Designing a minibinder against Cas2

The target was the bacterial CRISPR-associated endoribonuclease Cas2: MLVWVMYDICEPKRLSRMAKICLRAGVYRIQKSVYVGELNRNQLDQLRLELEATMDRSCDSVFLFPMERLSFDKGNVLGVAFDKAMVSDRVRELIL

The starting binder was an 86-residue, three-helix design: SEKLLKLAKEIMELLEKIMAMQLQKVEEEGGVIDDKVLNKFDVFIRAFRKILKIAKEVEEGGDYDEEEVKKELKKTFKDFAEVVLN

Predicted structure:
């Protein structure tokens, strides 16, 4: 599965450790603190655990977005429409 | 207050959901990562950082104007949405 990794790390040495963790996991840097790569479930679970063990939850943010391209393209029209409608309603409420 | 923390949490969850939808859209369009996509990542991180900072200040019980904080939360989300959804 395609996995996107993004993070915001408040301490420079820990930022470097996060980059090393991502590199060893086999994801590729596309810009500062943003990575993408193909991982199986075991690799994703291992990456998640290592990032969680390293982060400082008081000031760091780490985002993992696992994506399945073929599943989303097939028959997900109802799922996508449902999510878009729910998000659009909440966006309208927040802006108004 | 409890209401402000709930609003901040809801906005952060919406930022994450919207960003996930944008990443799915990039994948659907062939996985092309151009400057427009790269800017969405930056805007997302900056918006999330700002909302999280506000939530922590509210949670710690600092001296703040609730209506000004509410306006700032909504403006931060609006500015994010204008860049990422358009």
């Amino acid at each position: 599965m395609l996995v996107w990794v993004m993070y915001d790390i408040c301490e420079p040495k820990r930022l470097s450790r996060m980059a090393k963790i991502c590199l060893r996991a086999g994801v590729y840097r596309i810009q500062k603190s943003v990575y993408v790569g193909e991982l199986n479930r075991n690799q994703l679970d291992q990456l998640r655990l290592e990032l969680e063990a390293t982060m400082d939850r008081s000031c760091d943010s780490v985002f993992l977005f696992p994506m399945e391209r073929l599943s989303f393209d097939k028959g997900n029209v109802l799922g996508v429409a449902f999510d878009k409608a729910m998000v659009s309603d909440r966006v309208r409420e927040l802006i108004l | 207050s409890e209401k402000l923390l709930k609003l901040a949490k809801e906005i952060m969850e919406l930022l994450e959901k919207i960003m996930a939808m944008q990443l799915q859209k990039v994948e659907e369009e062939g996985g092309v990562i151009d400057d427009k996509v790269l800017n969405k990542f930056d805007v997302f991180i900056r918006a999330f950082r700002k909302i999280l900072k506000i939530a922590k200040e509210v949670e710690e019980g600092g001296d703040y104007d609730e209506e000004e904080v509410k306006k700032e939360l909504k403006k931060t989300f609006k500015d994010f949405a204008e860049v990422v959804l358009n």

The site on Cas2 included a strand surface bearing Trp4, Met6, Asp8, Ser61, Phe63 and Phe65, the neighbouring loops, and a helical stretch with Val87, Arg90, Val91 and Leu94. The binder's first helix reached both strands and helix, its second lay mainly on the strands, and its third met the helix. All structures and outcomes here reflect how a model pictured the interface, and none was measured in a lab.

The first step evaluated glutamine in place of the binder's Lys17, glutamine in place of Glu27 and lysine in place of Phe48, and the result was a tighter predicted binder than the start. Position 17 gained a contact with Cas2's Phe82, and position 27 moved from the target's Leu2 to Met67. In the second helix, Phe48 had rested on Cas2's Ser61 and Phe63, whereas lysine only grazed that patch. No single mutation could be credited, and all three were carried forward in the current lead.

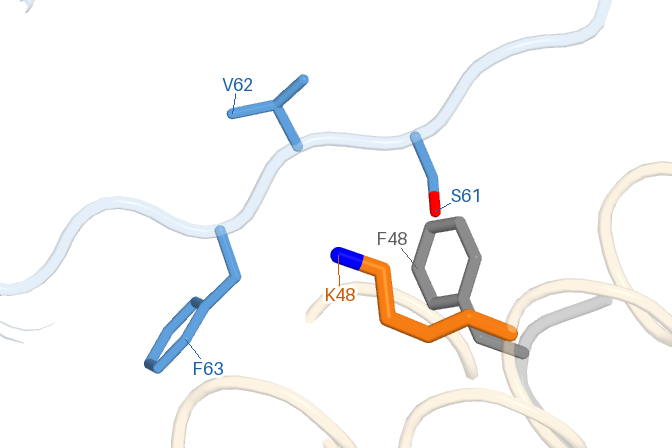
Lysine in place of Phe48 near Cas2's Ser61, Val62 and Phe63, with the old side chain gray, the new one orange and target residues blue. Here and below, any dashes link polar atoms that lie close in one sampled model; some don't hold up in repeat predictions, and the text doesn't count them.

With tyrosine in place of Phe41 and arginine in place of Lys78, the variant performed far worse in prediction than the current lead. It could not be placed reliably on the target. Phe41 had sat among Cas2's Trp4, Met6, Ile30, Gln31 and Val34, while Lys78 had no lasting contact. An added hydroxyl may have suited that largely nonpolar pocket poorly, though it was not tested alone.

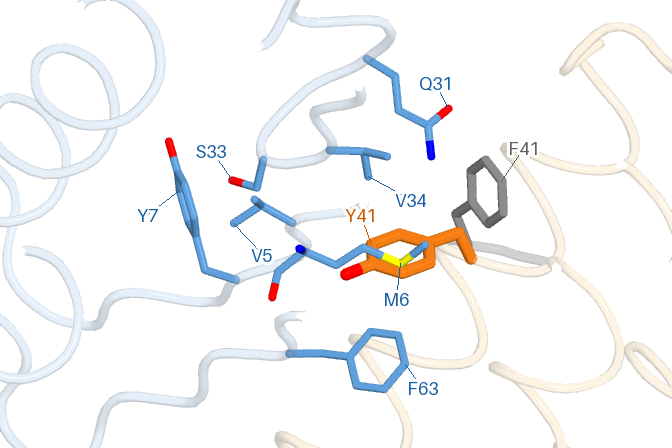
Tyrosine in place of Phe41, overlaid on the earlier pose, with Cas2's Met6, Gln31, Val34 and Phe63.

The variant with lysine in place of Met12 and methionine in place of Gln24 was expected to bind far better. Both mutations were in the first helix. Met12 had made no steady contact, but lysine hydrogen-bonded to the backbone of Cas2's Arg57 and lay against Cys59. Met24 kept the contact with the target's Phe65 and added Lys74 and Phe82, plausibly because a flexible nonpolar chain suits aromatic neighbours. The binder also shifted, its Glu16 gaining a hydrogen bond to Cas2's Ser61 and its Gln17 one to the backbone of Ala81. The pair was kept, and this became the current lead.

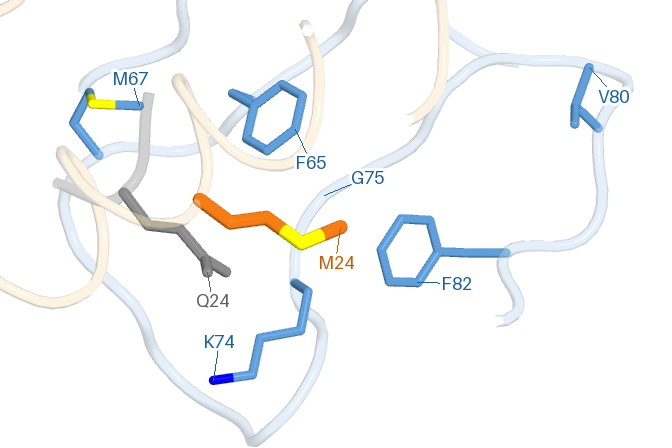
Methionine in place of Gln24, with Cas2's Phe65, Lys74 and Phe82.

For methionine in place of Ala20, histidine in place of Val26 and arginine in place of Phe77, the computation gave far weaker binding. No dependable arrangement of the complex emerged. Ala20 had lain against Cas2's Phe63, Val26 had brushed Met67, and Phe77 in the third helix had covered Val91 and Leu94. Crowding at position 20 or a charge on that nonpolar helical patch could each have been responsible.

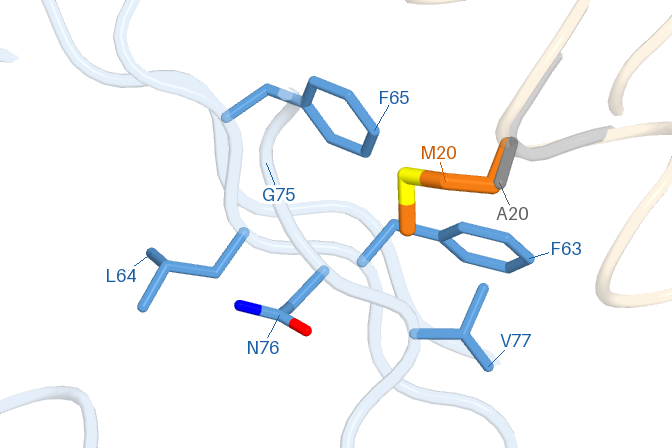
Methionine in place of Ala20, overlaid on the earlier pose, with Cas2's Phe63, Phe65 and Val77.

After arginine was put in place of Glu10, predicted binding was far worse than that of the current lead. This first-helix glutamate had formed a salt bridge with Cas2's Arg90, and the mutation set two positive charges side by side. The backbone hydrogen bonds made by the binder's Lys12 and Gln17 also disappeared. Exchanging attraction for repulsion was the likely cause.

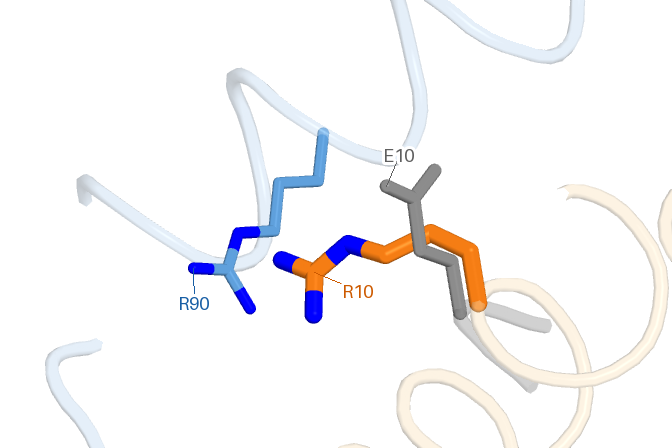
Arginine in place of Glu10, with Cas2's Arg90.

With tyrosine in place of Leu7, the modelled complex formed far less readily. Leucine had only skimmed Cas2's Arg90 and Leu94, whereas tyrosine leaned on Leu94 and hydrogen-bonded to its backbone. However, the binder's Glu10 lost its salt bridge to Arg90, which paired with Glu13 instead, and Lys12 left the target's Cys59. The larger ring seemed to gain local contact at the cost of the surrounding arrangement.

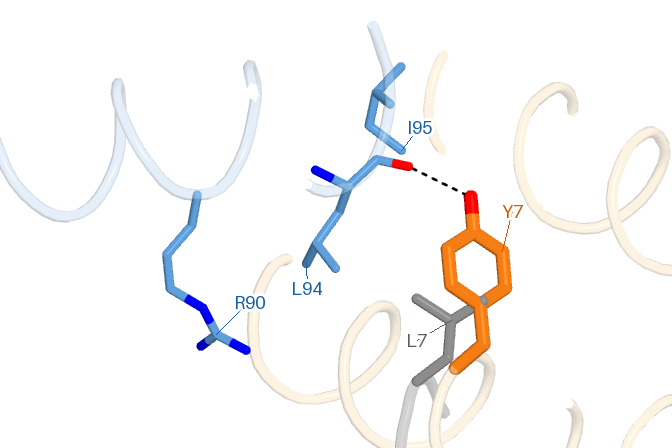
Tyrosine in place of Leu7, with Cas2's Arg90, Leu94 and Ile95.

The next step evaluated isoleucine in place of Gln17 and gave a looser predicted binder than the current lead. Both side chains touched Cas2's Val80, Phe82 and Val87, but isoleucine could not reproduce glutamine's hydrogen bond to the Ala81 backbone. The binder's Glu10 salt bridge was lost too. This suggested that the position benefited from a polar tip despite its nonpolar surroundings.

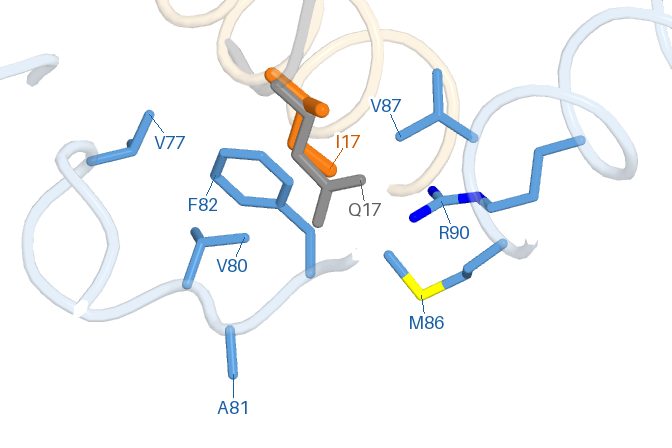
Isoleucine in place of Gln17, with Cas2's Val80, Ala81, Phe82 and Val87.

Against the target, the variant with phenylalanine in place of Leu14 and leucine in place of Phe77 was predicted to perform far worse. Both positions faced the Cas2 helix. Position 14 exchanged the target's Val87 for Leu94 while staying on Arg90, and the smaller Leu77 kept Leu94 but lost Val91. The binder shifted, so moving the aromatic bulk between these positions apparently did not preserve the fit.

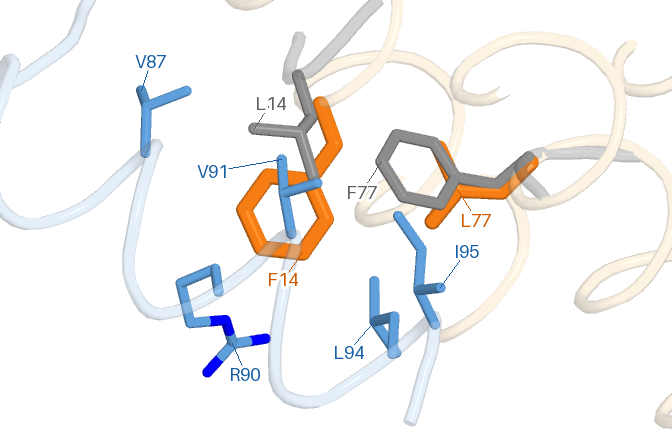
Phenylalanine in place of Leu14 and leucine in place of Phe77, with Cas2's Val87, Arg90, Val91 and Leu94.

Glutamate in place of Leu38 gave a variant expected to bind worse. In the second helix, leucine had nestled against Cas2's Gln31 and Val34. Glutamate hydrogen-bonded to Gln31 and Ser33 instead, and both it and the binder's Phe41 were left without contact to Val34. The new bonds probably did not repay the loss of nonpolar cover and the cost of drawing a charge out of water.

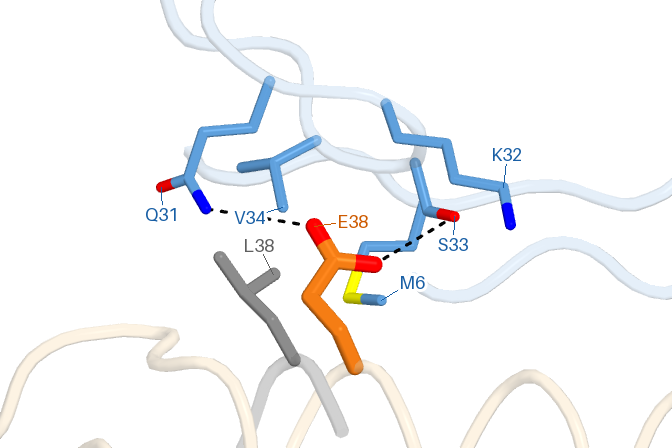
Glutamate in place of Leu38, with Cas2's Gln31, Ser33 and Val34.

For alanine in place of Glu10, valine in place of Leu23 and arginine in place of Gln27, far weaker binding was computed. The model found no placement it could trust. Alanine could not form the salt bridge to Cas2's Arg90, valine shortened a side chain that had spanned the target's Met6, Phe63 and Phe65, and arginine replaced a hydrogen-bond partner of the Pro66 backbone. Their separate effects remained unknown.

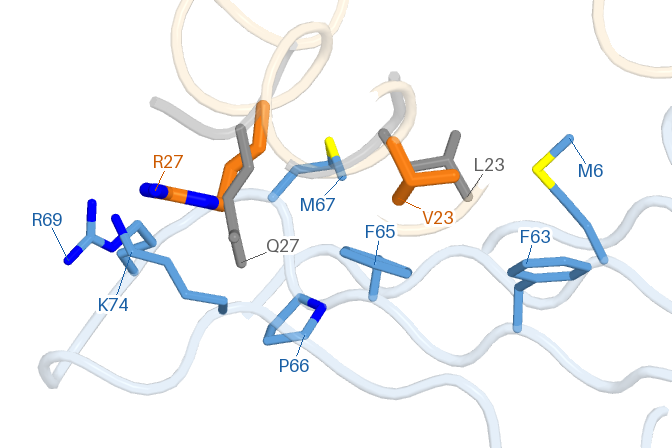
Arginine in place of Gln27 and valine in place of Leu23, overlaid on the earlier pose, with Cas2's Met6, Phe63, Phe65 and Pro66.

With methionine in place of Ile33 and valine in place of Leu52, predicted binding was worse than that of the current lead. Position 33, in the loop after the first helix, stayed on Cas2's Trp4 but traded Met67 for Met6. Val52 retained leucine's contact with the target's Cys59. Elsewhere the binder's Leu38 and Phe41 left Cas2's Val34, and Lys48 lost a hydrogen bond to Ser61, hinting that the second helix sat less well.

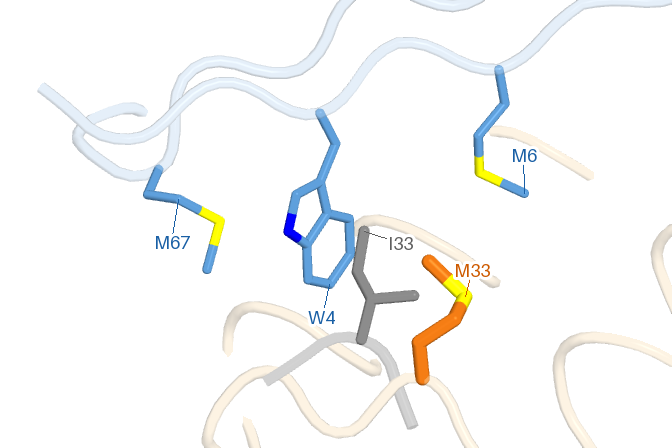
Methionine in place of Ile33, with Cas2's Trp4, Met6 and Met67.

Upon introducing isoleucine in place of Leu7, lysine in place of Glu28 and leucine in place of Ile33, the complex was predicted to form less readily. Position 7 lost its faint contact with the target, and Leu33 moved from Cas2's Met67 to Met6 while keeping Trp4. Glu28 had formed a salt bridge with the target's Lys74, whereas Lys28 lay against Phe72. Losing that charge pair may have contributed, but it was not isolated.

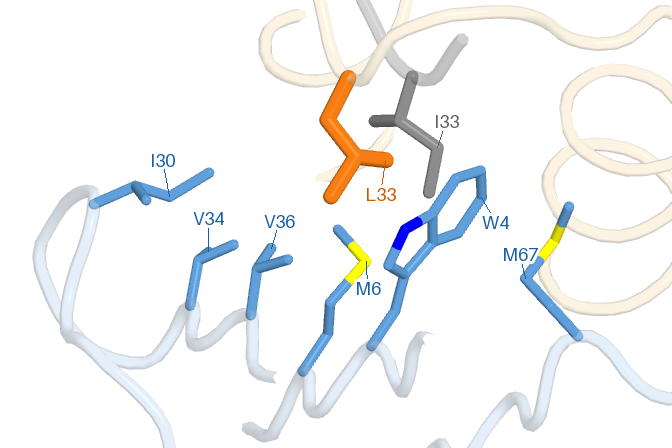
Leucine in place of Ile33, with Cas2's Trp4, Met6 and Met67.

Glutamate in place of Gln27 and valine in place of Ile33 were evaluated together, giving a far looser predicted binder. Glu27 touched Cas2's Met67 and Phe72 but lost the hydrogen bond to the Pro66 backbone, consistent with a carboxylate being unable to donate one. Val33 kept the target's Trp4 and exchanged Met67 for Phe65, which the binder's Met24 no longer touched. Either mutation could have mattered.

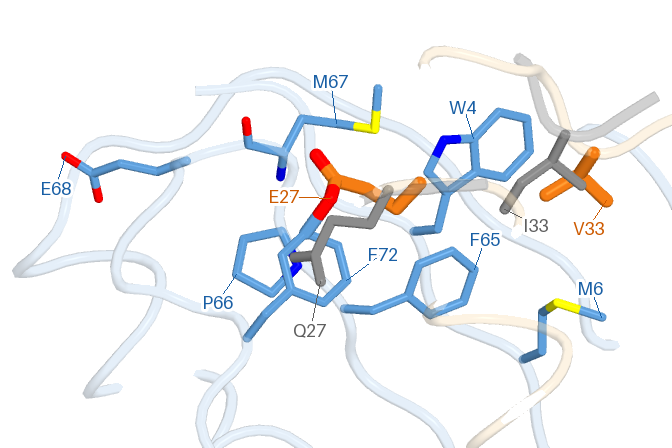
Glutamate in place of Gln27 and valine in place of Ile33, with Cas2's Trp4, Phe65, Pro66 and Met67.

The variant with tyrosine in place of Leu14, isoleucine in place of Phe41 and valine in place of Lys48 performed far worse in the model. In the current lead, Lys48 formed a salt bridge with Cas2's Asp8 and hydrogen-bonded to Ser61 and the backbones of Asp8 and Cys59. Valine gave up all of this and rested on Phe63. Ile41 lost the target's Tyr7 and Phe63 while gaining Trp4, and Tyr14 lost Val87 and hardly reached Arg90. The binder shifted, and these losses could not be weighed separately.

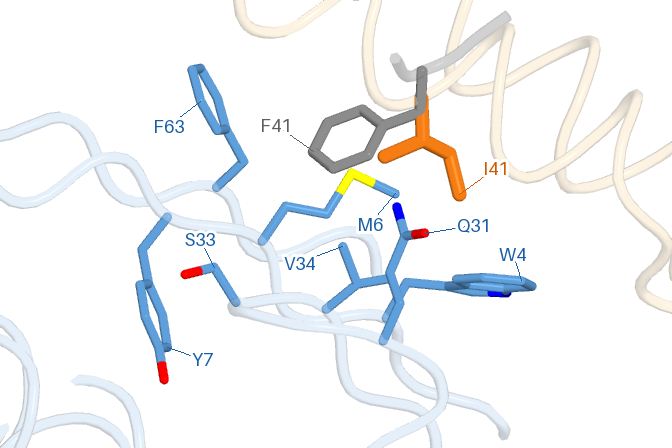
Isoleucine in place of Phe41, with Cas2's Trp4, Met6, Tyr7, Val34 and Phe63.

With tyrosine in place of Ile45, the binder was expected to bind far worse. Both residues lay against Cas2's Asp8 from the second helix, and the binder's nearby Phe41 lost contact with the target's Val34. The ring may have been too bulky, but the contacts did not explain so large a drop.

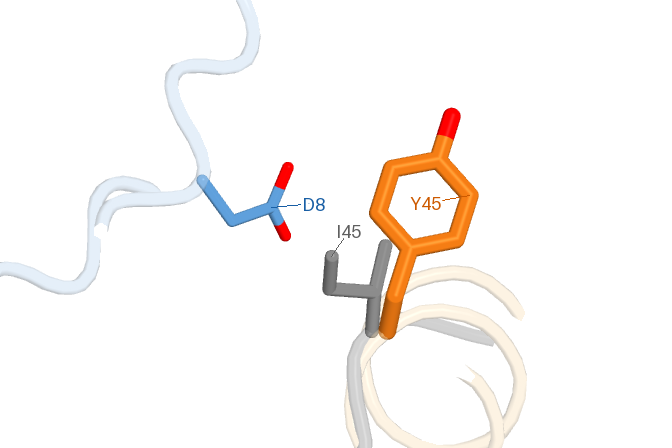
Tyrosine in place of Ile45, with Cas2's Asp8.

The computation for tryptophan in place of Glu10 and glutamate in place of Gln27 gave far weaker binding. The variant had no reliable position on the target. The mutations removed the charge that had paired with Cas2's Arg90 and the amide that had bonded to the Pro66 backbone. This agreed with earlier steps on the same lead without separating the two effects.

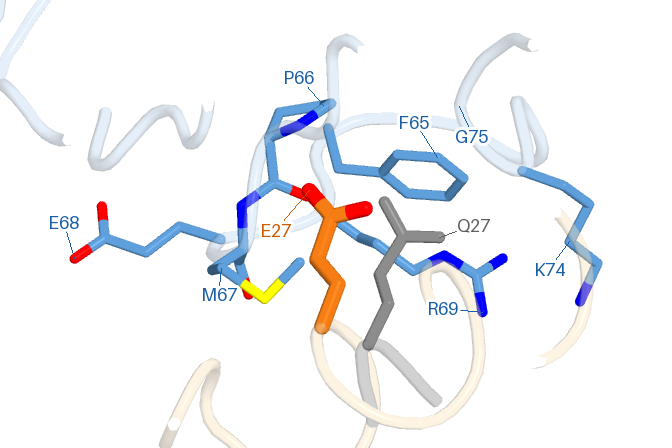
Glutamate in place of Gln27, overlaid on the earlier pose, with Cas2's Phe65, Pro66 and Met67.

After lysine was put in place of Ala20, modelled binding was worse than that of the current lead. Lysine still touched Cas2's Phe63, but the binder's Met24 lost the target's Phe65 and its Lys78 lost Ile95. Together with the earlier methionine variant, this suggested little room for a long side chain here.

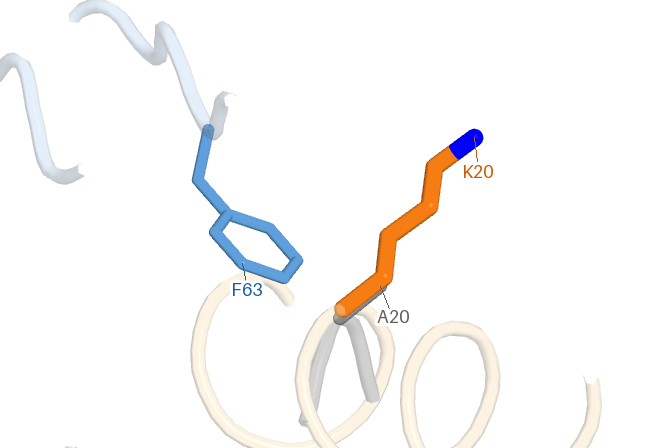
Lysine in place of Ala20, with Cas2's Phe63 and the old binder overlaid on the new pose.

With phenylalanine in place of Met19, the complex was predicted to form more readily. From the middle of the first helix, methionine had touched Cas2's Phe63, and the ring kept that contact while also reaching Met6. The binder's Ile18 gained contact with the target's Val91 as well. A broad, rigid side chain probably covered the nonpolar strand surface more fully, and the mutation was kept.

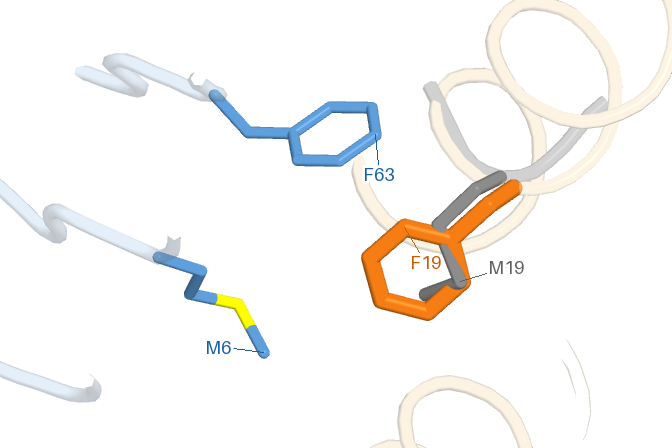
Phenylalanine in place of Met19, with Cas2's Met6 and Phe63.

That variant was the best design overall, with a confidently modelled interface and far better predicted binding than the start. It carried the new residues Lys12, Gln17, Phe19, Met24, Gln27 and Lys48.

Its sequence was: SEKLLKLAKEIKELLEQIFAMQLMKVQEEGGVIDDKVLNKFDVFIRAKRKILKIAKEVEEGGDYDEEEVKKELKKTFKDFAEVVLN

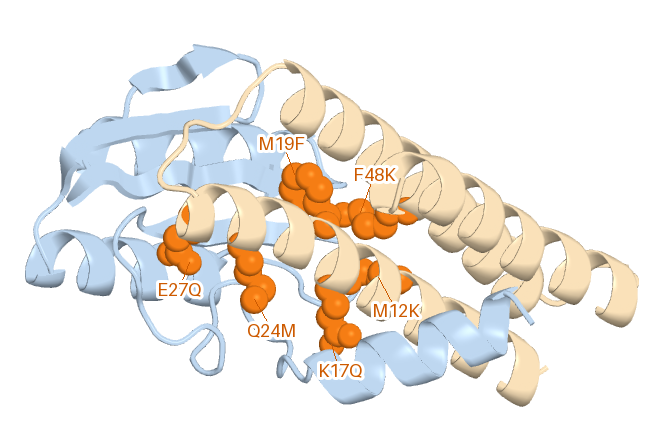
The whole final complex, with Cas2 pale blue, the binder pale orange and side chains that differ from the start as orange spheres.

The predictions favored a nonpolar centre over Cas2's Met6, Phe63 and Phe65, supplied by the binder's Phe19, Leu23, Met24, Phe41 and Phe44, with a small alanine at position 20. Further out, the binder's Ile33 met the target's Trp4, Leu38 met Val34, and Leu14, Ile18 and Phe77 covered the Cas2 helix.

Around that centre, the predictions favored matched polar partners: an acid at binder position 10 for Cas2's Arg90, basic residues at 48 and 49 for Asp8, and hydrogen-bond donors at 12, 17 and 27 for the backbones of Arg57, Ala81 and Pro66. The clearest evidence came from single mutations at positions 10, 17, 19, 20 and 38, while most other preferences rested on combined mutations or contacts alone. The predictions argued against a positive charge at 10, isoleucine at 17, a long side chain at 20, an acid at 38 and tyrosine at 7 or 45, even where the new side chain made contacts of its own.